Side chains at an antibody interface with MoaD

The surface covered by this antibody Fv was a patch of helix, loop and a little strand, mixing hydrophobic and charged side chains. It belonged to molybdenum cofactor biosynthesis protein MoaD from Desulfovibrionaceae.

Target sequence: MSDTVTIRALATLAPYAPPGGVASVGPGETAGELADRLGIEGEALGAVLVNGNPATLETPLSPGDVVSFVPPITGG

Starting antibody: VH: QVQLVQSGAEVKKPGASVKVSCKAFGYTFTDYQIHWVRQAPGQGLEWVGWITPSSGVTRYAQKFQGRVTMTRDTSISTAYMELSRLRSDDTAVYYCARPISLKLPGVVAYWGQGTMVTVSS VL: DIQMTQSPSSVSASVGDRVTIACQASQSVSNKLNWYQQRPGKAPQLLIYKASYLASGVPSRFSGSGSGTDFTLTINSLQPEDFATYYCQQVYGGSPTFGGGTKLEIK

All structures and outcomes here were a computed view of the interface, and none was measured in a laboratory. Numbering is sequential along each chain. Antibody residues are marked heavy or light, and unmarked residues are the target's. Each candidate was made from and compared with the template, the best design up to that point.

The first candidate carried light Gly94Arg in CDR-L3, where glycine had only grazed Glu41. The edit was predicted to be helpful and entered the template. The arginine formed a salt bridge with Glu41, and this charge pairing probably explained the gain.

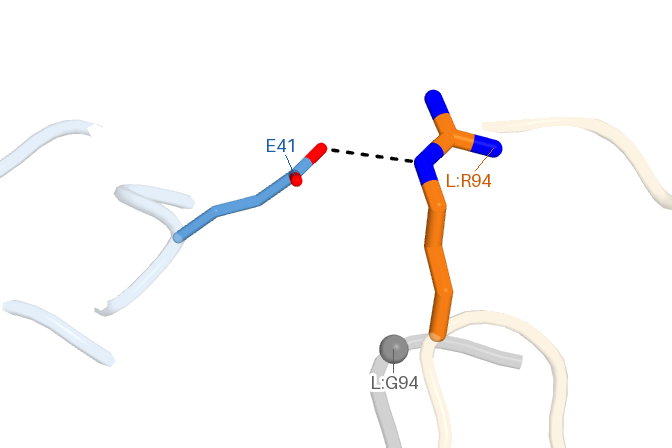
Light Gly94Arg beside Glu41, with the old residue in gray, the new one in orange and the target in blue. In every panel, a dashed line is a polar contact in that particular model; the text follows the consensus of the predictions, so the two can differ.

Heavy Ser54Gln lengthened a CDR-H2 residue that rested against Pro18. The calculation strongly disfavored it. No reliable pose emerged, so crowding by the longer side chain was only a possible explanation.

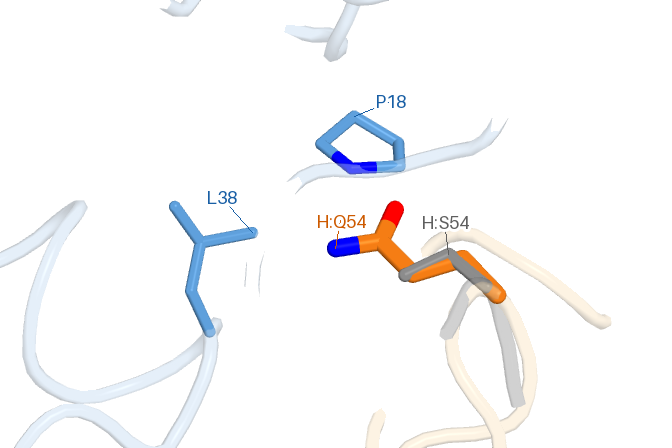
Heavy Ser54Gln with Pro18 and Leu38.

Heavy Thr52Leu, in the same loop, replaced a threonine lying against Leu38. Predicted binding was greatly improved, and this candidate became the template. Leucine kept the contact, probably offering Leu38 a better hydrophobic partner. Wider adjustments may also have mattered: heavy Leu102 gained Ser24 and Val25 as neighbors, while heavy Ser55 lost its packing against Tyr16, as did heavy Pro105 against Asp36.

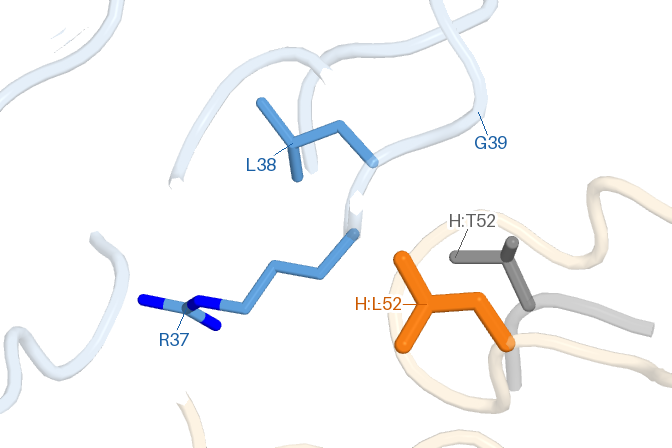
Heavy Thr52Leu with Arg37, Leu38 and Gly39.

Heavy Leu102Pro changed the CDR-H3 residue that now touched Ser24, Val25 and Arg37. It was predicted to be very harmful, and the complex could not be modelled with confidence. Proline has less reach and restricts the backbone, and either property could have spoiled the fit.

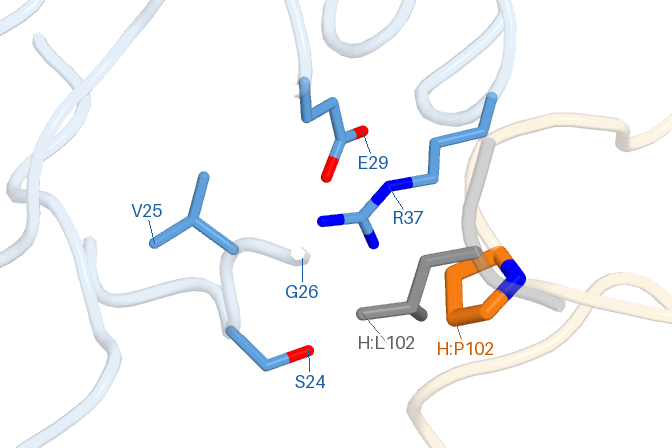
Heavy Leu102Pro with Ser24, Val25, Gly26, Glu29 and Arg37.

The next candidate combined heavy Ser54Asn and heavy Arg59Gln. The serine had touched Pro18, while the arginine, also in CDR-H2, had hydrogen-bonded to the Gly39 backbone and lain against Glu41 in a salt bridge. Predicted binding was sharply reduced. Asparagine still touched Pro18, but glutamine made no lasting contact. Losing the arginine's interactions was the likelier cause, although the edits were not tested apart.

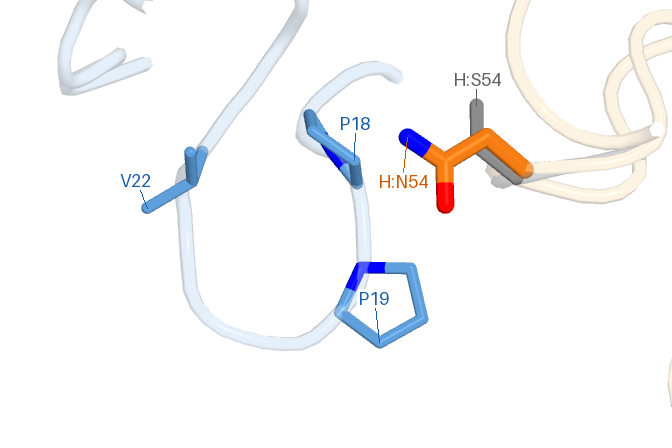
Heavy Ser54Asn with Pro18, Pro19 and Val22.

Heavy Leu52Pro exchanged the leucine that sat against Leu38. The calculation strongly disfavored this candidate and gave no dependable pose. Proline may have both reduced the hydrophobic contact and distorted CDR-H2.

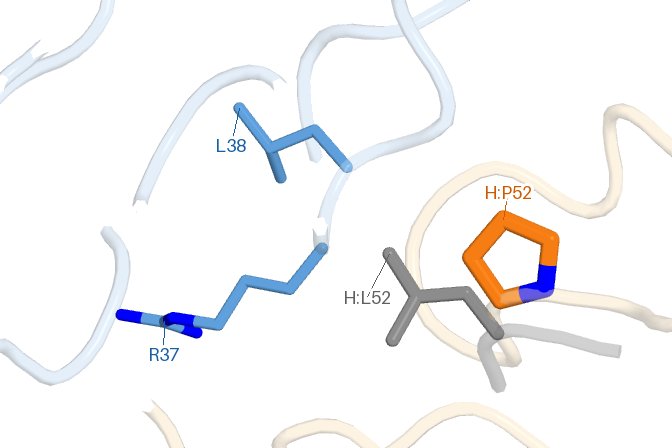
Heavy Leu52Pro with Arg37 and Leu38.

Heavy Val57Leu and heavy Arg59Lys came together, changing the valine on Tyr16 and the arginine that held Gly39 and Glu41. The pair was predicted to be very harmful. Leucine still met Tyr16, lysine still paired with Glu41, and heavy Pro105 regained Asp36. However, the Gly39 hydrogen bond disappeared, along with the salt bridge from light Arg94. Conserving charge and hydrophobicity was apparently not enough to preserve this network.

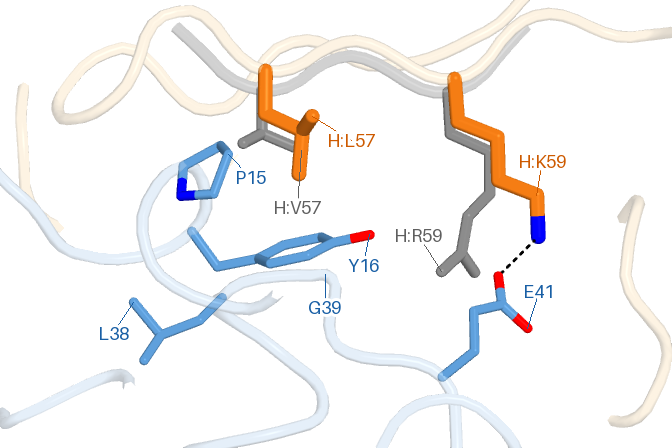
Heavy Val57Leu and Arg59Lys with Tyr16, Gly39, Glu41 and their neighbors.

In CDR-H3, heavy Pro105Thr was paired with heavy Gly106Arg. The proline had touched Arg37, and the glycine had no stable partner. Predicted binding was improved, and both edits joined the template. Threonine lay against Asp36 and Arg37, and arginine formed a salt bridge with Asp36. The backbones of heavy Asp31 and heavy Leu102 gained hydrogen bonds to Arg37, and that leucine also reached Gly26. The charge pair and a resettled loop could each have contributed.

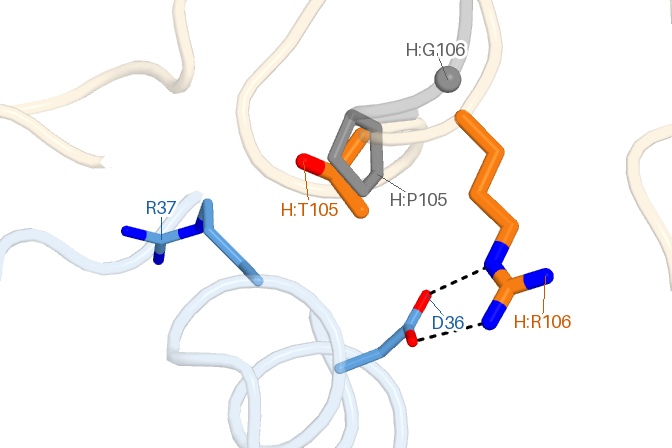
Heavy Pro105Thr and Gly106Arg with Asp36 and Arg37.

Heavy Lys103Arg replaced a lysine that ran along Gly28, Glu29 and Glu33, bonding to the Gly28 backbone and pairing with the charge of Glu33. Predicted binding was essentially unchanged, so the template kept lysine. Arginine preserved the bond and salt bridge and added a hydrogen bond to the Pro27 backbone. Either long, positive side chain seemed to suit this acidic spot.

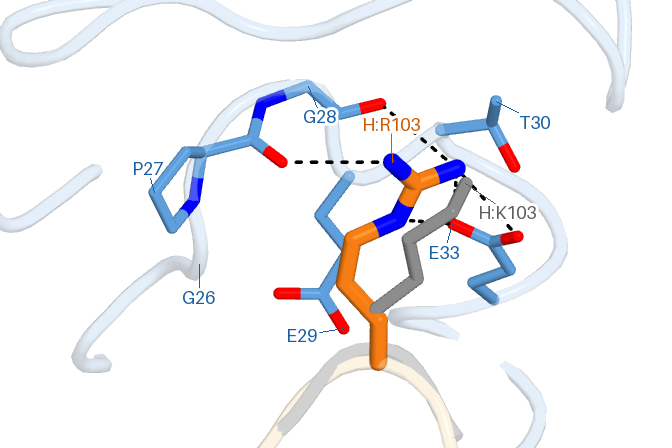
Heavy Lys103Arg with Pro27, Gly28, Glu29, Glu33 and their neighbors.

Heavy Arg106Glu reversed the charge of the residue paired with Asp36. The calculation disfavored it. Glutamate placed a negative charge near Asp36, presumably turning attraction into repulsion, and heavy Lys103 lost its hydrogen bond to Gly28.

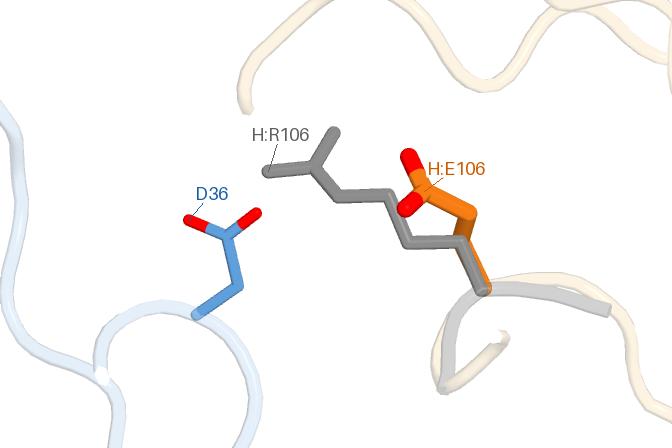
Heavy Arg106Glu with Asp36.

Another candidate joined heavy Gln33Arg, in CDR-H1, with heavy Arg106His. The glutamine had hydrogen-bonded to the Arg37 backbone, and the arginine had paired with Asp36. Predicted binding was greatly reduced. The new arginine bonded to the Asp36 backbone and formed salt bridges with Asp36 and Glu41, while histidine bonded to Glu41 and heavy Thr105 to Asp36. Yet heavy Asp31 lost its hydrogen bonds to Ser24 and Arg37, and heavy Arg59 its bond to Gly39. The new interactions apparently did not repay those displaced.

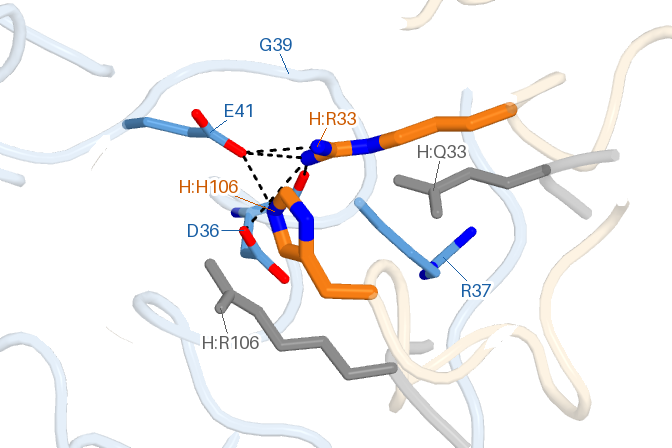
Heavy Gln33Arg and Arg106His with Asp36, Arg37, Gly39 and Glu41.

Heavy Arg59Lys was then tried with heavy Leu102Ile. In this template the arginine bonded to Gly39 and touched Glu41, while the leucine spanned Ser24, Val25, Gly26 and Arg37. The combination was predicted to be harmful. Lysine retained both partners and made a salt bridge with Glu41, and light Arg94 gained one with Glu43. Isoleucine, however, missed Ser24 and Val25, heavy Lys103 left Gly28, and heavy Asp31 lost its bond to Arg37. Isoleucine's different branching may have fitted less well, but neither edit was isolated.

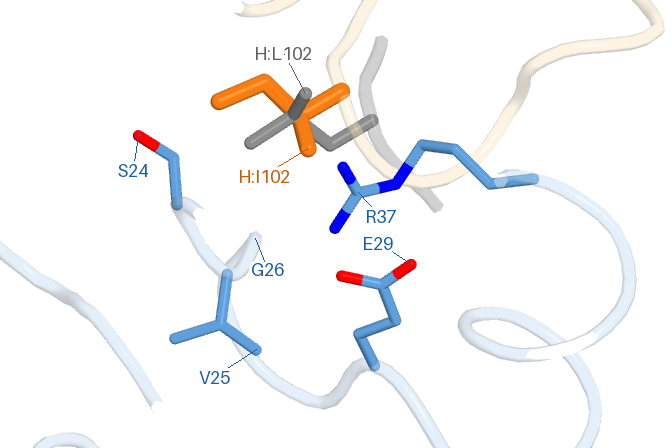
Heavy Leu102Ile with Ser24, Val25, Gly26, Glu29 and Arg37.

Heavy Gln33Ile changed only the glutamine bonded to the Arg37 backbone. It was strongly disfavored by the calculation. Isoleucine touched Arg37 but could not supply that hydrogen bond. Heavy Asp31 also lost its bond to Arg37, and heavy Leu102 slipped off Val25 and Gly26, suggesting that the glutamine had helped position the surrounding interface.

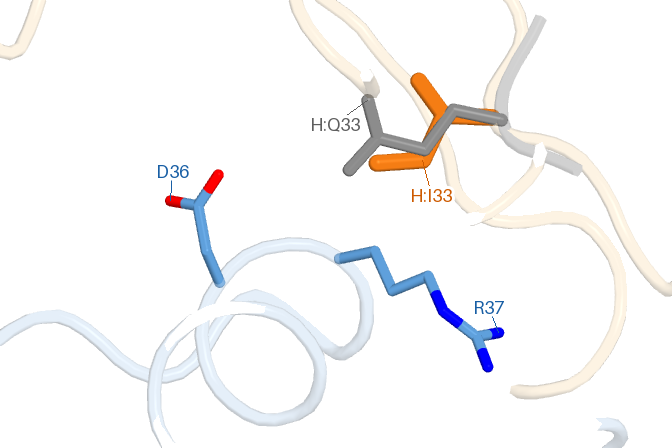
Heavy Gln33Ile with Asp36 and Arg37.

Heavy Ser55Glu altered a CDR-H2 serine that lightly brushed the stretch from Pro15 to Pro19. Predicted binding was sharply reduced, and the pose was uncertain. A larger, charged residue may have been hard to accommodate beside this mostly nonpolar stretch.

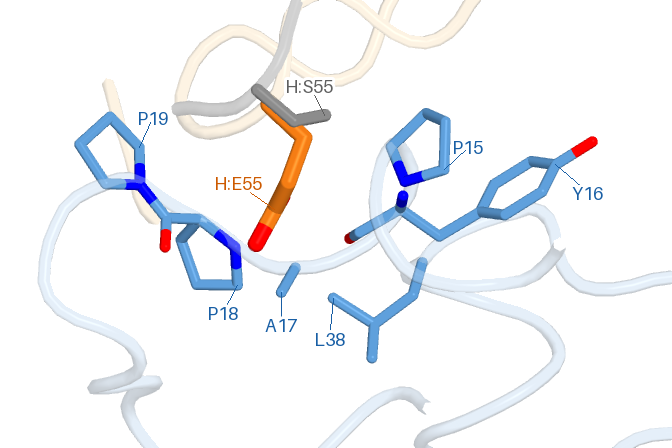
Heavy Ser55Glu, laid onto the template's pose, with Pro15 through Pro19 and Leu38.

Heavy Leu102Lys replaced the leucine lying across Ser24, Val25, Gly26 and Arg37. This was predicted to be very harmful, with no trustworthy placement of the antibody. Lysine would plausibly have fitted the site less well while bringing positive charge close to Arg37.

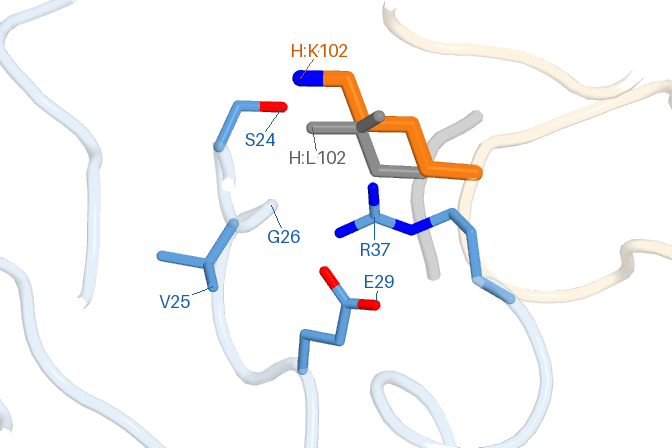
Heavy Leu102Lys with Ser24, Val25, Gly26, Glu29 and Arg37.

Heavy Thr105Ser removed a methyl group from the residue touching Asp36 and Arg37. The edit was predicted to be harmless but offered no gain, and threonine stayed. Serine touched only Arg37, implying that packing against Asp36 from this position mattered little.

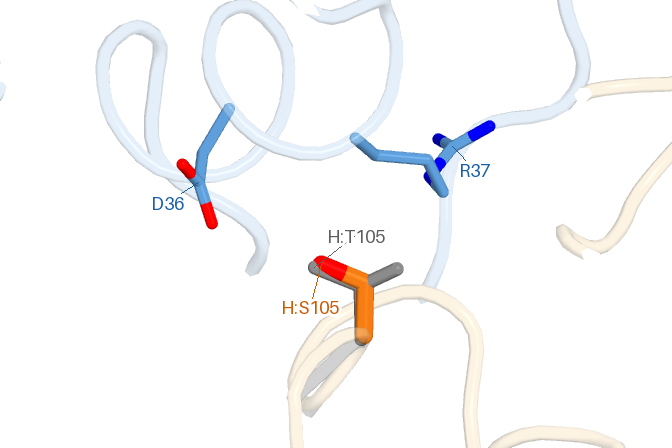
Heavy Thr105Ser with Asp36 and Arg37.

Heavy Gln33His was combined with light Arg94Gly, changing the hydrogen-bond donor to the Arg37 backbone and the salt-bridge partner of Glu41. The calculation strongly disfavored the pair and produced no reliable pose. Glycine had already ranked below arginine at light position 94, so it probably contributed, while the histidine's share remained unknown.

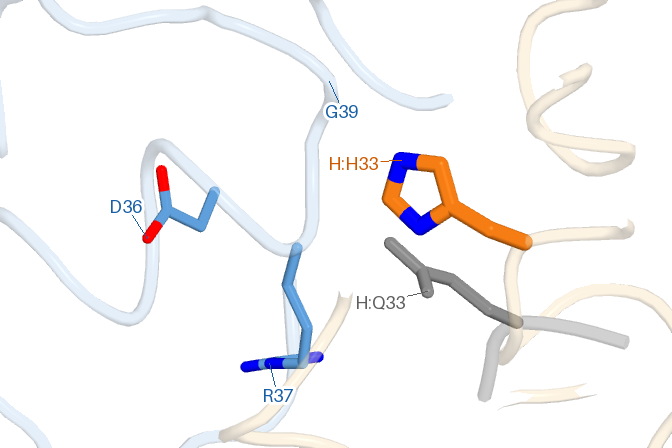
Heavy Gln33His with Asp36, Arg37 and Gly39.

Heavy Trp50Thr replaced the CDR-H2 tryptophan that covered Gly39. Predicted binding was reduced. Threonine made no persistent contact, heavy Arg59 left Gly39 and Glu41 for a salt bridge with Asp36, and heavy Gln33 gained a bond to the Asp36 backbone. The broad ring had probably both suited the exposed glycine backbone and helped orient heavy Arg59.

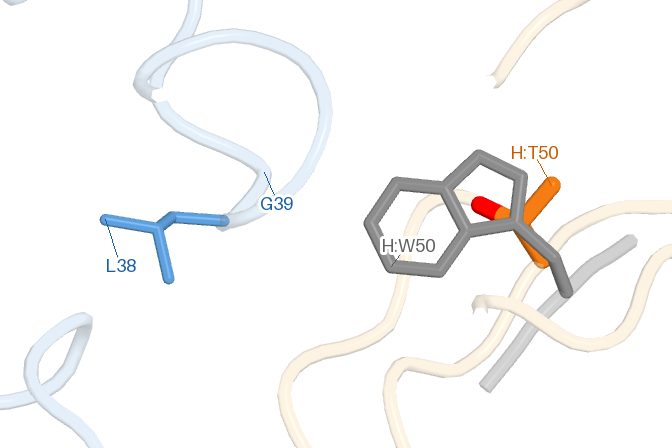
Heavy Trp50Thr with Leu38 and Gly39.

The best design of the series carried light Gly94Arg with heavy Thr52Leu, Pro105Thr and Gly106Arg. Its predicted binding was greatly improved over the start, and its interface was modelled with confidence.

Final antibody: VH: QVQLVQSGAEVKKPGASVKVSCKAFGYTFTDYQIHWVRQAPGQGLEWVGWILPSSGVTRYAQKFQGRVTMTRDTSISTAYMELSRLRSDDTAVYYCARPISLKLTRVVAYWGQGTMVTVSS VL: DIQMTQSPSSVSASVGDRVTIACQASQSVSNKLNWYQQRPGKAPQLLIYKASYLASGVPSRFSGSGSGTDFTLTINSLQPEDFATYYCQQVYGRSPTFGGGTKLEIK

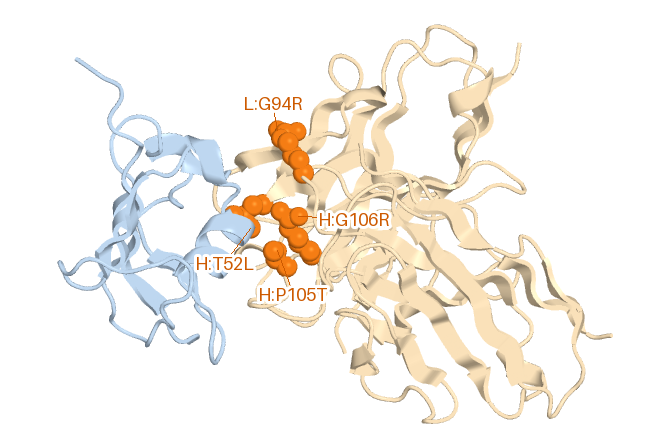
The whole final complex, with the target in pale blue, the antibody in pale orange and side chains that differ from the start as orange spheres.

Overall, the predictions favored a binder centered on the stretch from Asp36 to Glu41, with positive side chains facing the target's acids: arginine at light 94 for Glu41, arginine at heavy 106 for Asp36, and lysine or arginine at heavy 103 for Glu33. For packing, they favored leucine at heavy 52 against Leu38, leucine at heavy 102 between Val25 and Arg37, and tryptophan at heavy 50 over Gly39, with valine retained at heavy 57 on Tyr16. Glutamine at heavy 33 and arginine at heavy 59 supplied hydrogen bonds to the target's backbone, although heavy 57 and 59 were varied only in paired edits. Threonine or serine served at heavy 105.

The predictions argued against proline at heavy 52 or 102, lysine at heavy 102, negative charge at heavy 106, giving up the glutamine at heavy 33, and longer side chains in place of the serines at heavy 54 and 55. Extra salt bridges were not favored when they came at the cost of established backbone hydrogen bonds.